# Substitutions in a minibinder against a Streptomyces 4'-phosphopantetheinyl transferase domain

The starting design was a 65-residue minibinder with three helices, modelled against a 4'-phosphopantetheinyl transferase domain-containing protein from Streptomyces. All structures and effects on binding described here were computational estimates, and none was measured.

Target sequence: MNDTRGRLAVTGAVHIWHGRVRDELAPGDLALLDDEELRLARGRRPPHQAHYAGVHALLRRLLADHYLGGPPGAIRFGRHICPACGDRSHGRPRIARPATGLEFSLSRSGPHWALAVTAAGSVGIDLESRRDFAAEGVSELALSDPELARMRALEREDDRREFFLRSWTRKEAVLKAVGIGIVTDLRGLDVLPDDTGSALVEHAGPGSRDRWLVEEVDLGPDLVAALARGAGRGAGPVLLRAVGEVREGTVTA

Starting binder sequence: MKDIDVDDLTDSDILLIKMKAMKYSGSAGTYEDTKEAAKEVLGSKFSEEDLEYMYELSKTLKYIW

Helix 1 supplied much of the interface. Its Leu15, Leu16 and Met19 lay against a hydrophobic target surface that included Phe133, Val138, Leu141, Trp168 and Ile182, with Val41 of helix 2 at the edge. In a more polar region, binder Asp11 formed salt bridges with target Arg44 and Arg108, while binder Asp7 and Asp50 paired with target Arg45. Tyr53, on binder helix 3, rested against target Arg44 and Arg45.

Each candidate carried substitutions in the binder and was compared with the template, meaning the best design up to that point.

## 1. Y63T and I64E

In short, Y63T with I64E likely left binding unchanged. At the end of binder helix 3, Tyr63 had only grazed target Arg79, whereas Thr63 made a backbone hydrogen bond to it. In the following loop, Ile64 had made little contact, while Glu64 lay against target Leu40 and Tyr52 and formed salt bridges with Arg44 and Arg108. The added contacts brought no evident advantage, and the starting design remained the template.

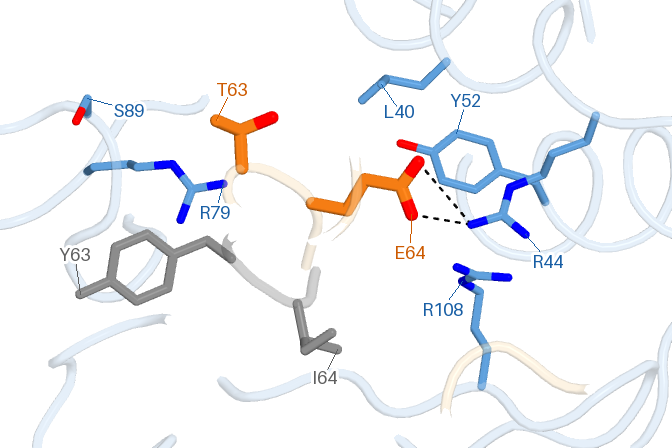
Y63T and I64E near target Leu40, Arg44, Tyr52, Arg79 and Arg108, with the old binder laid onto the new pose (old side chains gray, new ones orange, target residues blue). In every panel, a dashed line is a polar contact in that particular model; some don't hold up in repeat predictions, and the text doesn't count them.

## 2. V41L and D50W

On this prediction, V41L with D50W would make binding far weaker. Binder Val41 had touched target Ala135 and Val138, and binder Asp50 had paired with target Arg45, but the candidate could not be placed reliably. Losing a complementary charge or adding bulk at either site might have been responsible. Neither substitution was kept.

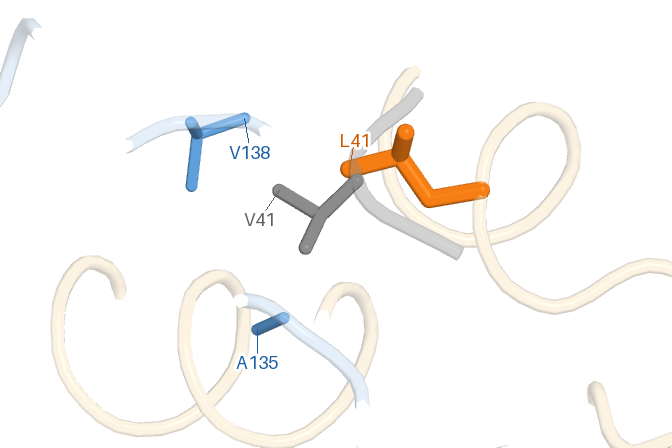
V41L beside target Ala135 and Val138, with the candidate laid onto the template's pose.

## 3. D7N and D13G

With D7N and D13G, the binder's engagement with the target was predicted to be preserved. Asn7, in the loop before helix 1, replaced the salt bridge to target Arg45 with a hydrogen bond and kept the backbone hydrogen bond to target His48. Binder Gly13 gave up the aspartate's contacts with target Ala134 and Ala135. Neither acidic side chain therefore seemed essential in this setting, and the template stayed as it was.

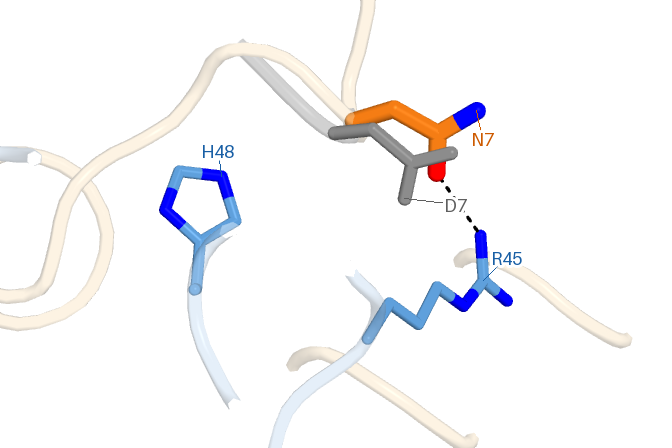
D7N beside target Arg45 and His48.

## 4. D7W and W65L

The takeaway for D7W with W65L was that predicted binding deteriorated sharply. Binder Trp7 leaned on target Arg45 but could not form the aspartate's salt bridge. At the binder's C terminus, Trp65 had brushed target Arg79 and Lys176, and Leu65 instead met target Pro93. Binder Leu16 also lost contact with target Phe133, as did binder Val41 with target Ala135, suggesting a disturbance that reached the hydrophobic patch. The pair was discarded.

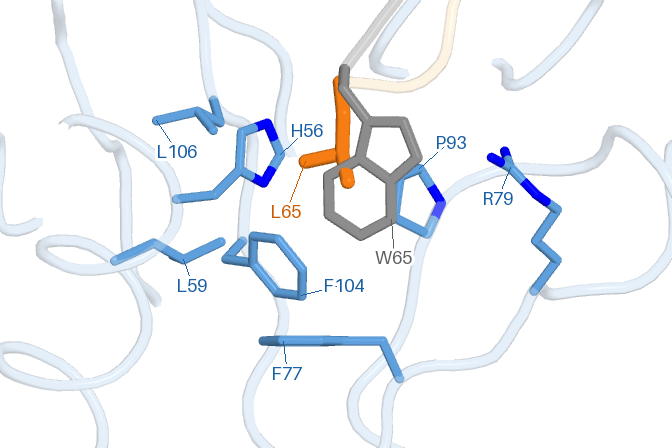
W65L among target His56, Leu59, Phe77, Arg79, Pro93, Phe104 and Leu106.

## 5. D11P and D50G

Assessed for binding to the target, the candidate carrying D11P and D50G was predicted to bind far less strongly than the template. No dependable bound arrangement emerged. The substitutions removed the carboxylates on helices 1 and 3 that had paired with target Arg44, Arg108 and Arg45, so poorer charge complementarity was a plausible cause. The template was retained.

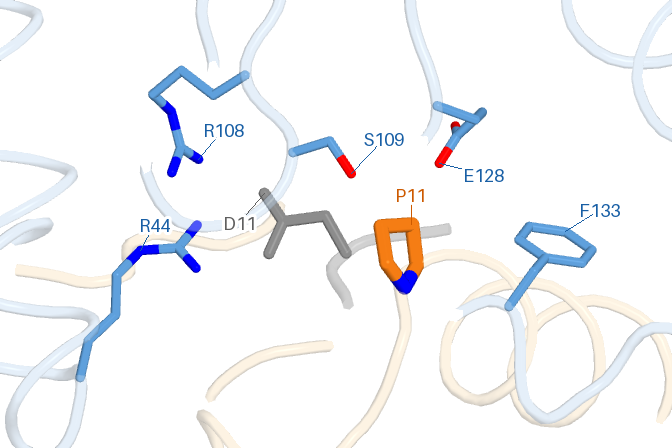
D11P near target Arg44, Arg108 and Glu128, with the candidate laid onto the template's pose.

## 6. Y53N and L61E

Y53N with L61E made predicted binding far weaker. On binder helix 3, Tyr53 had lain along target Arg44 and Arg45 and hydrogen-bonded to the Arg45 backbone, while Leu61 had scarcely reached target Arg44. The candidate's position on the target was uncertain. Asparagine probably lacked the reach and flat surface of tyrosine, although Glu61 could also have contributed, and both substitutions were dropped.

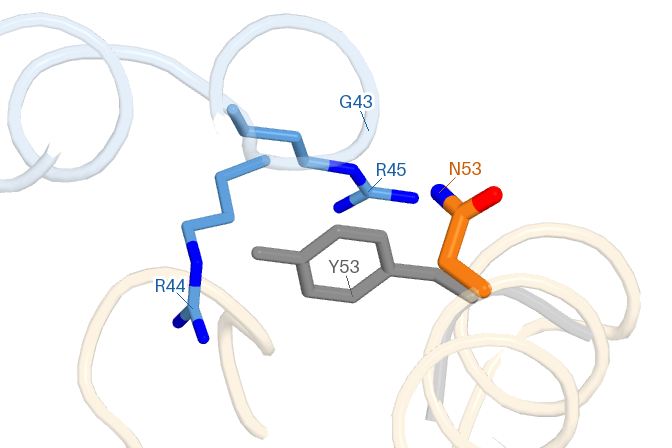
Y53N near target Gly43, Arg44 and Arg45, with the candidate laid onto the template's pose.

## 7. D11E and K62L

In short, D11E with K62L likely gave better binding. Binder Glu11 kept the salt bridges to target Arg44 and Arg108, using a side chain one methylene longer. On helix 3, Lys62 had made no consistent contact, whereas the backbone of Leu62 hydrogen-bonded to that of target Ile182. The binder's tail also engaged further, with Ile64 reaching target Arg79 and Gly179, and Trp65 reaching target Leu59.

The gain might have come from the longer acid, a better seated C terminus, or both. This candidate became the template, carrying both substitutions forward.

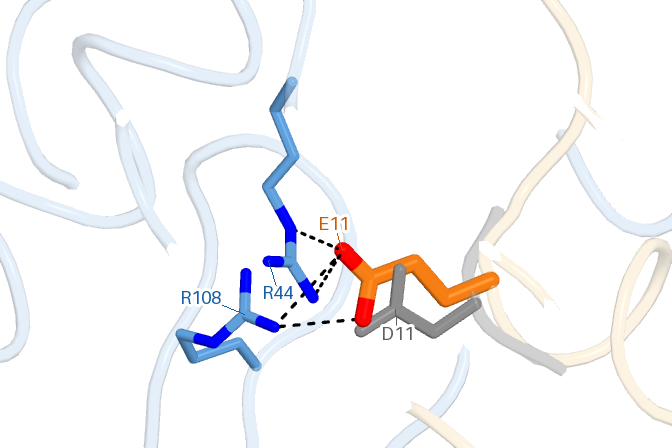
D11E beside target Arg44 and Arg108.

## 8. E11V and M19Y

According to the prediction, E11V with M19Y would weaken binding greatly. The candidate had no reliable placement from which to read contacts. Valine could not replace the salt bridges from binder Glu11 to target Arg44 and Arg108. A rigid tyrosine may also have fitted poorly where the flexible Met19 had met target Leu141, Trp168 and Leu186. Neither change to helix 1 was adopted.

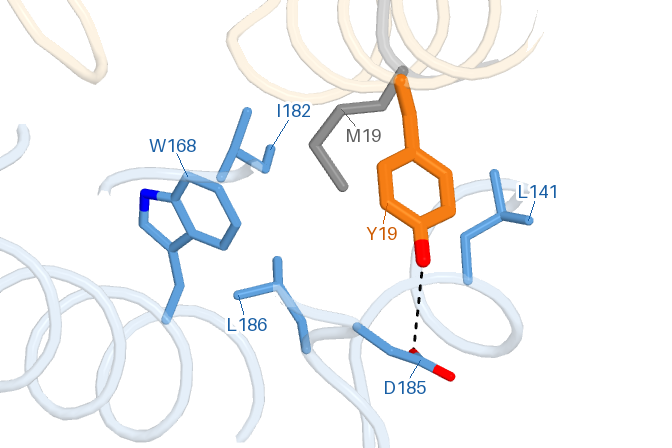
M19Y among target Leu141, Trp168, Ile182, Asp185 and Leu186.

## 9. L16I and M19D

Once the binder took on L16I and M19D, its engagement was expected to be impaired. Binder Ile16 still touched target Phe133, Val138 and Trp168, but no longer Ala135 or Phe164. Binder Asp19 met target Ile182 and lost the methionine's contacts with Leu141, Trp168 and Leu186. Placing a charge against this nonpolar surface was probably costly, and a new salt bridge from binder Lys23 to target Asp185 evidently did not compensate. The template was unchanged.

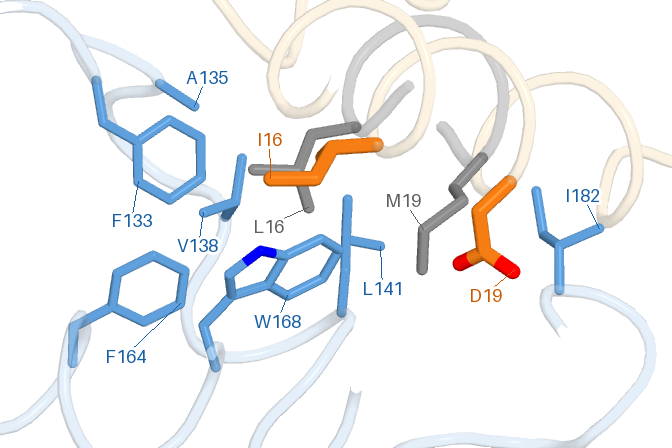
L16I and M19D against target Phe133, Val138, Leu141, Phe164, Trp168 and Ile182.

## 10. L62F and Y63D

The candidate with L62F and Y63D was computed to bind the target less strongly than the template did. Binder Phe62 rested on target Val183, in place of the earlier backbone hydrogen bond with target Ile182. Binder Asp63, like the tyrosine before it, touched target His90. On helix 1, Ser12 lost its hydrogen bond to target Trp168 and Asp13 lost its contacts with target Ala135, so changing the end of helix 3 may have unsettled the wider fit. The pair was not carried forward.

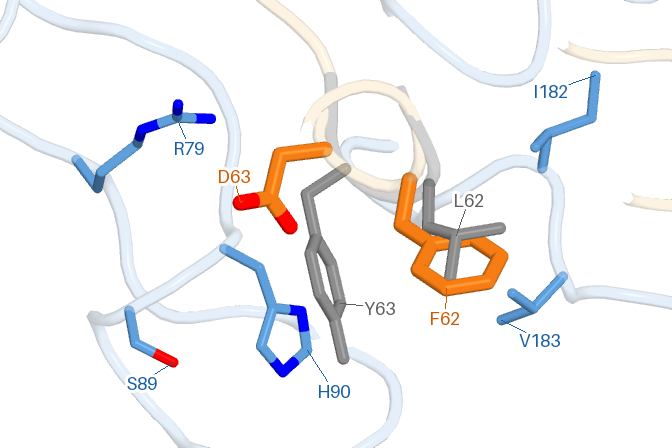
L62F and Y63D near target Arg79, Ser89, His90, Ile182 and Val183.

## 11. L16A and K20I

L16A with K20I made modelled binding much weaker. Binder Leu16 had nestled among target Phe133, Ala135, Val138, Phe164 and Trp168, and Lys20, a helical turn away, had touched target Leu141. The new complex could not be modelled with confidence. Alanine probably left much of the hydrophobic site unfilled, although its effect was not separated from that of K20I. Both were set aside.

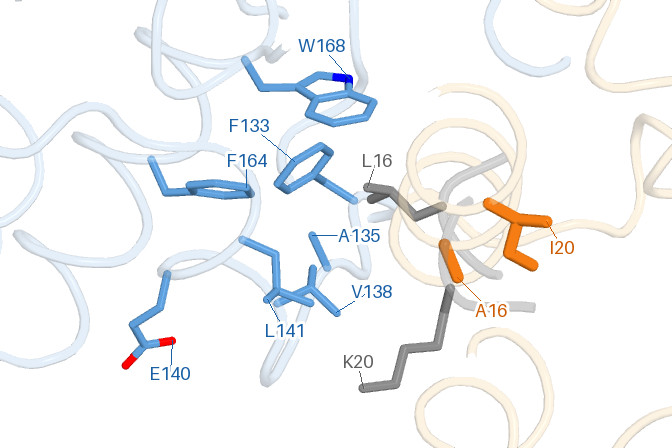
L16A and K20I near target Phe133, Val138, Leu141, Phe164 and Trp168.

## 12. L16H and Y53H

Put briefly, L16H with Y53H likely gave far worse binding. No trustworthy placement was obtained. Histidine may have been too polar for the site that binder Leu16 had occupied beside target Phe133 and Trp168. It may also have been too short to reproduce the hydrogen bond from binder Tyr53 to the backbone of target Arg45. The template again stood.

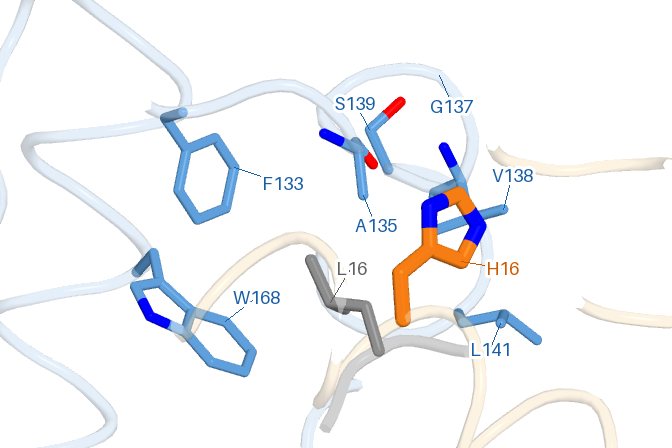
L16H near target Phe133, Val138, Leu141 and Trp168, with the candidate laid onto the template's pose.

## 13. L16W and I64E

On this prediction, L16W with I64E would make binding stronger. Binder Trp16 kept the leucine's contacts with target Phe133, Val138, Phe164 and Trp168, left Ala135, and extended to Arg131, Leu141 and Leu165. Binder Glu64 exchanged the isoleucine's contacts with target Arg79, Pro93, Lys176 and Gly179 for packing against Leu40 and a salt bridge with Arg44. The binder also shifted, bringing its Asp7 against target Pro47 and its Asp13 against target Arg131, while its Ser12 parted from target Trp168.

The large indole plausibly filled the hydrophobic site more completely. I64E had brought no gain alongside Y63T in candidate 1, but that background differed, so Trp16 could not be given sole credit. The candidate became the new template with both substitutions.

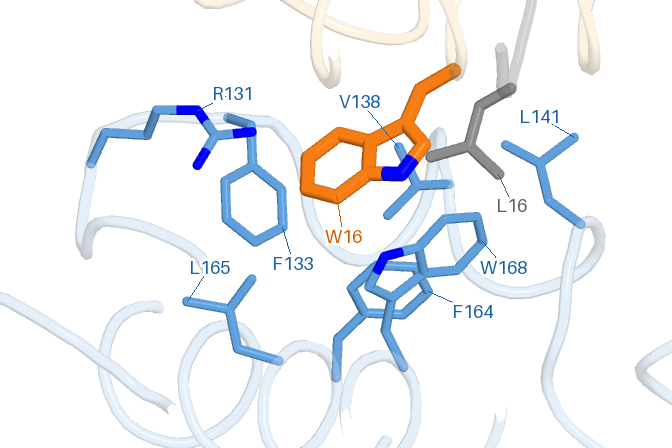
L16W among target Arg131, Phe133, Val138, Leu141, Phe164, Leu165 and Trp168.

## 14. V6N and W65Q

With V6N and W65Q, engagement with the target was predicted to be severely impaired. Position 6, in the binder's N-terminal loop, made only glancing contact before and after. Binder Trp65, however, had by now settled into a pocket formed by target His56, Leu59, Phe77, Arg79, Pro93, Phe104 and Leu106, whereas Gln65 touched only target Pro93 and Lys176. Vacating this largely nonpolar pocket was a likely cause, although binder Asp7 also lost its salt bridge to target Arg45. The candidate was not kept.

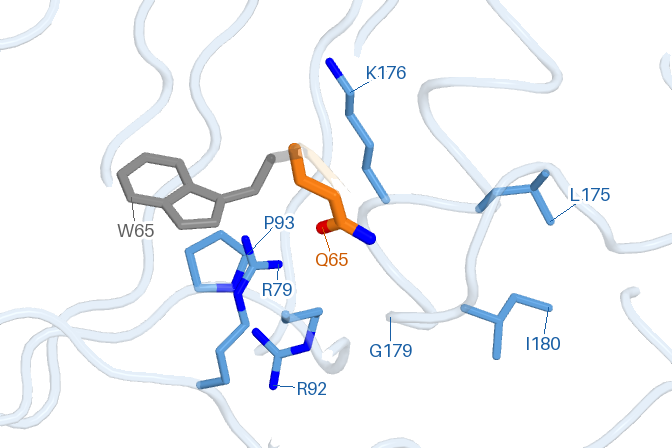
W65Q near target Arg79, Pro93, Lys176 and Gly179.

## 15. K2R and E49D

The upshot of K2R with E49D was that computed binding held steady. Neither lysine nor arginine at position 2, near the binder's N terminus, made a lasting contact. On helix 3, Asp49 made a backbone hydrogen bond to target Arg45, which Glu49 had only skimmed, while binder Asp7 lost its salt bridge to that arginine. These changes may have offset each other, and the template was retained.

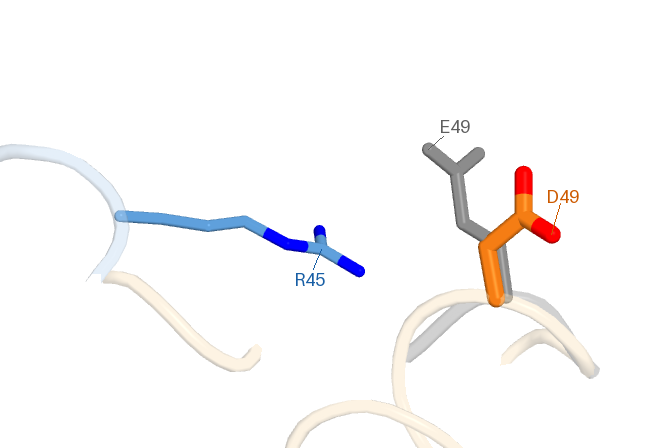
E49D beside target Arg45.

## 16. K2R and Y63T

The candidate carrying K2R and Y63T was predicted to bind the target about as strongly as the template. Binder Arg2 this time formed a salt bridge with target Asp132. Binder Thr63 kept the tyrosine's backbone hydrogen bond to target Arg79, an interaction that needs no aromatic ring. Among other changes, binder Glu64 gained a salt bridge to target Arg108 and binder Leu15 lost contact with target Ile182. The extra ion pairs gave no apparent net benefit, and neither substitution was adopted.

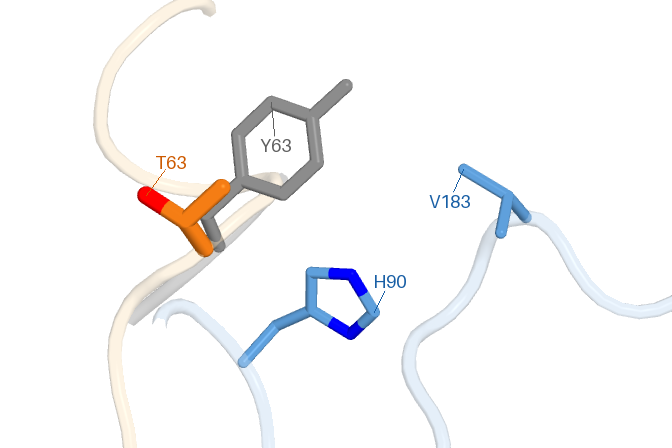
Y63T near target His90 and Val183.

## The final design and what the predictions favored

The best design was candidate 13, which differed from the start by D11E, L16W, K62L and I64E. It was predicted to bind far better than the starting design, and its interface was modelled with confidence.

Final binder sequence: MKDIDVDDLTESDILWIKMKAMKYSGSAGTYEDTKEAAKEVLGSKFSEEDLEYMYELSKTLLYEW

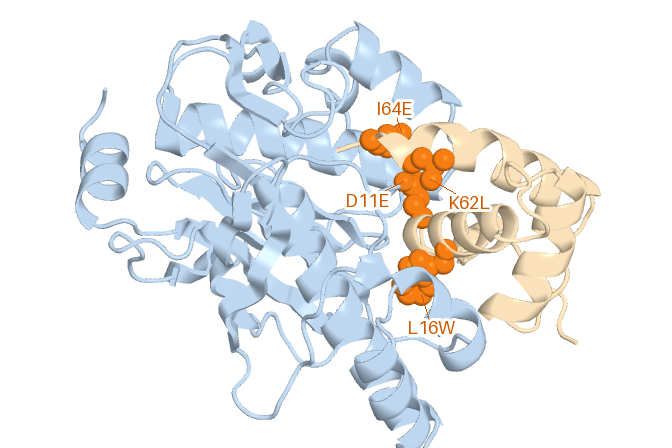
The whole final complex, with the target pale blue, the binder pale orange and the side chains that differ from the start shown as orange spheres.

Because substitutions came in pairs, preferences at single positions remained inferences. The predictions favored large hydrophobic side chains at separate sites: binder Trp16, supported by Leu15 and Met19, on the surface around target Trp168, and binder Trp65 in the pocket lined by target Leu59, Phe77 and Phe104. They also favored acidic partners for target Arg44, Arg45 and Arg108, chiefly binder Glu11 and Asp50, with the ring of binder Tyr53 alongside. Binder Leu62 and Glu64 accompanied gains without being tested alone, while binder positions 2, 13 and 49 tolerated the changes tried, as did position 7 with asparagine and position 63 with threonine.

The predictions disfavored candidates that put small or polar residues at binder position 16, replaced Met19 with aspartate or tyrosine, shrank Tyr53 or Trp65, or removed the acid at position 11 or 50. Overall, they favored filling the target's hydrophobic sites while keeping its arginines paired, and gave no consistent reward for further salt bridges at the periphery.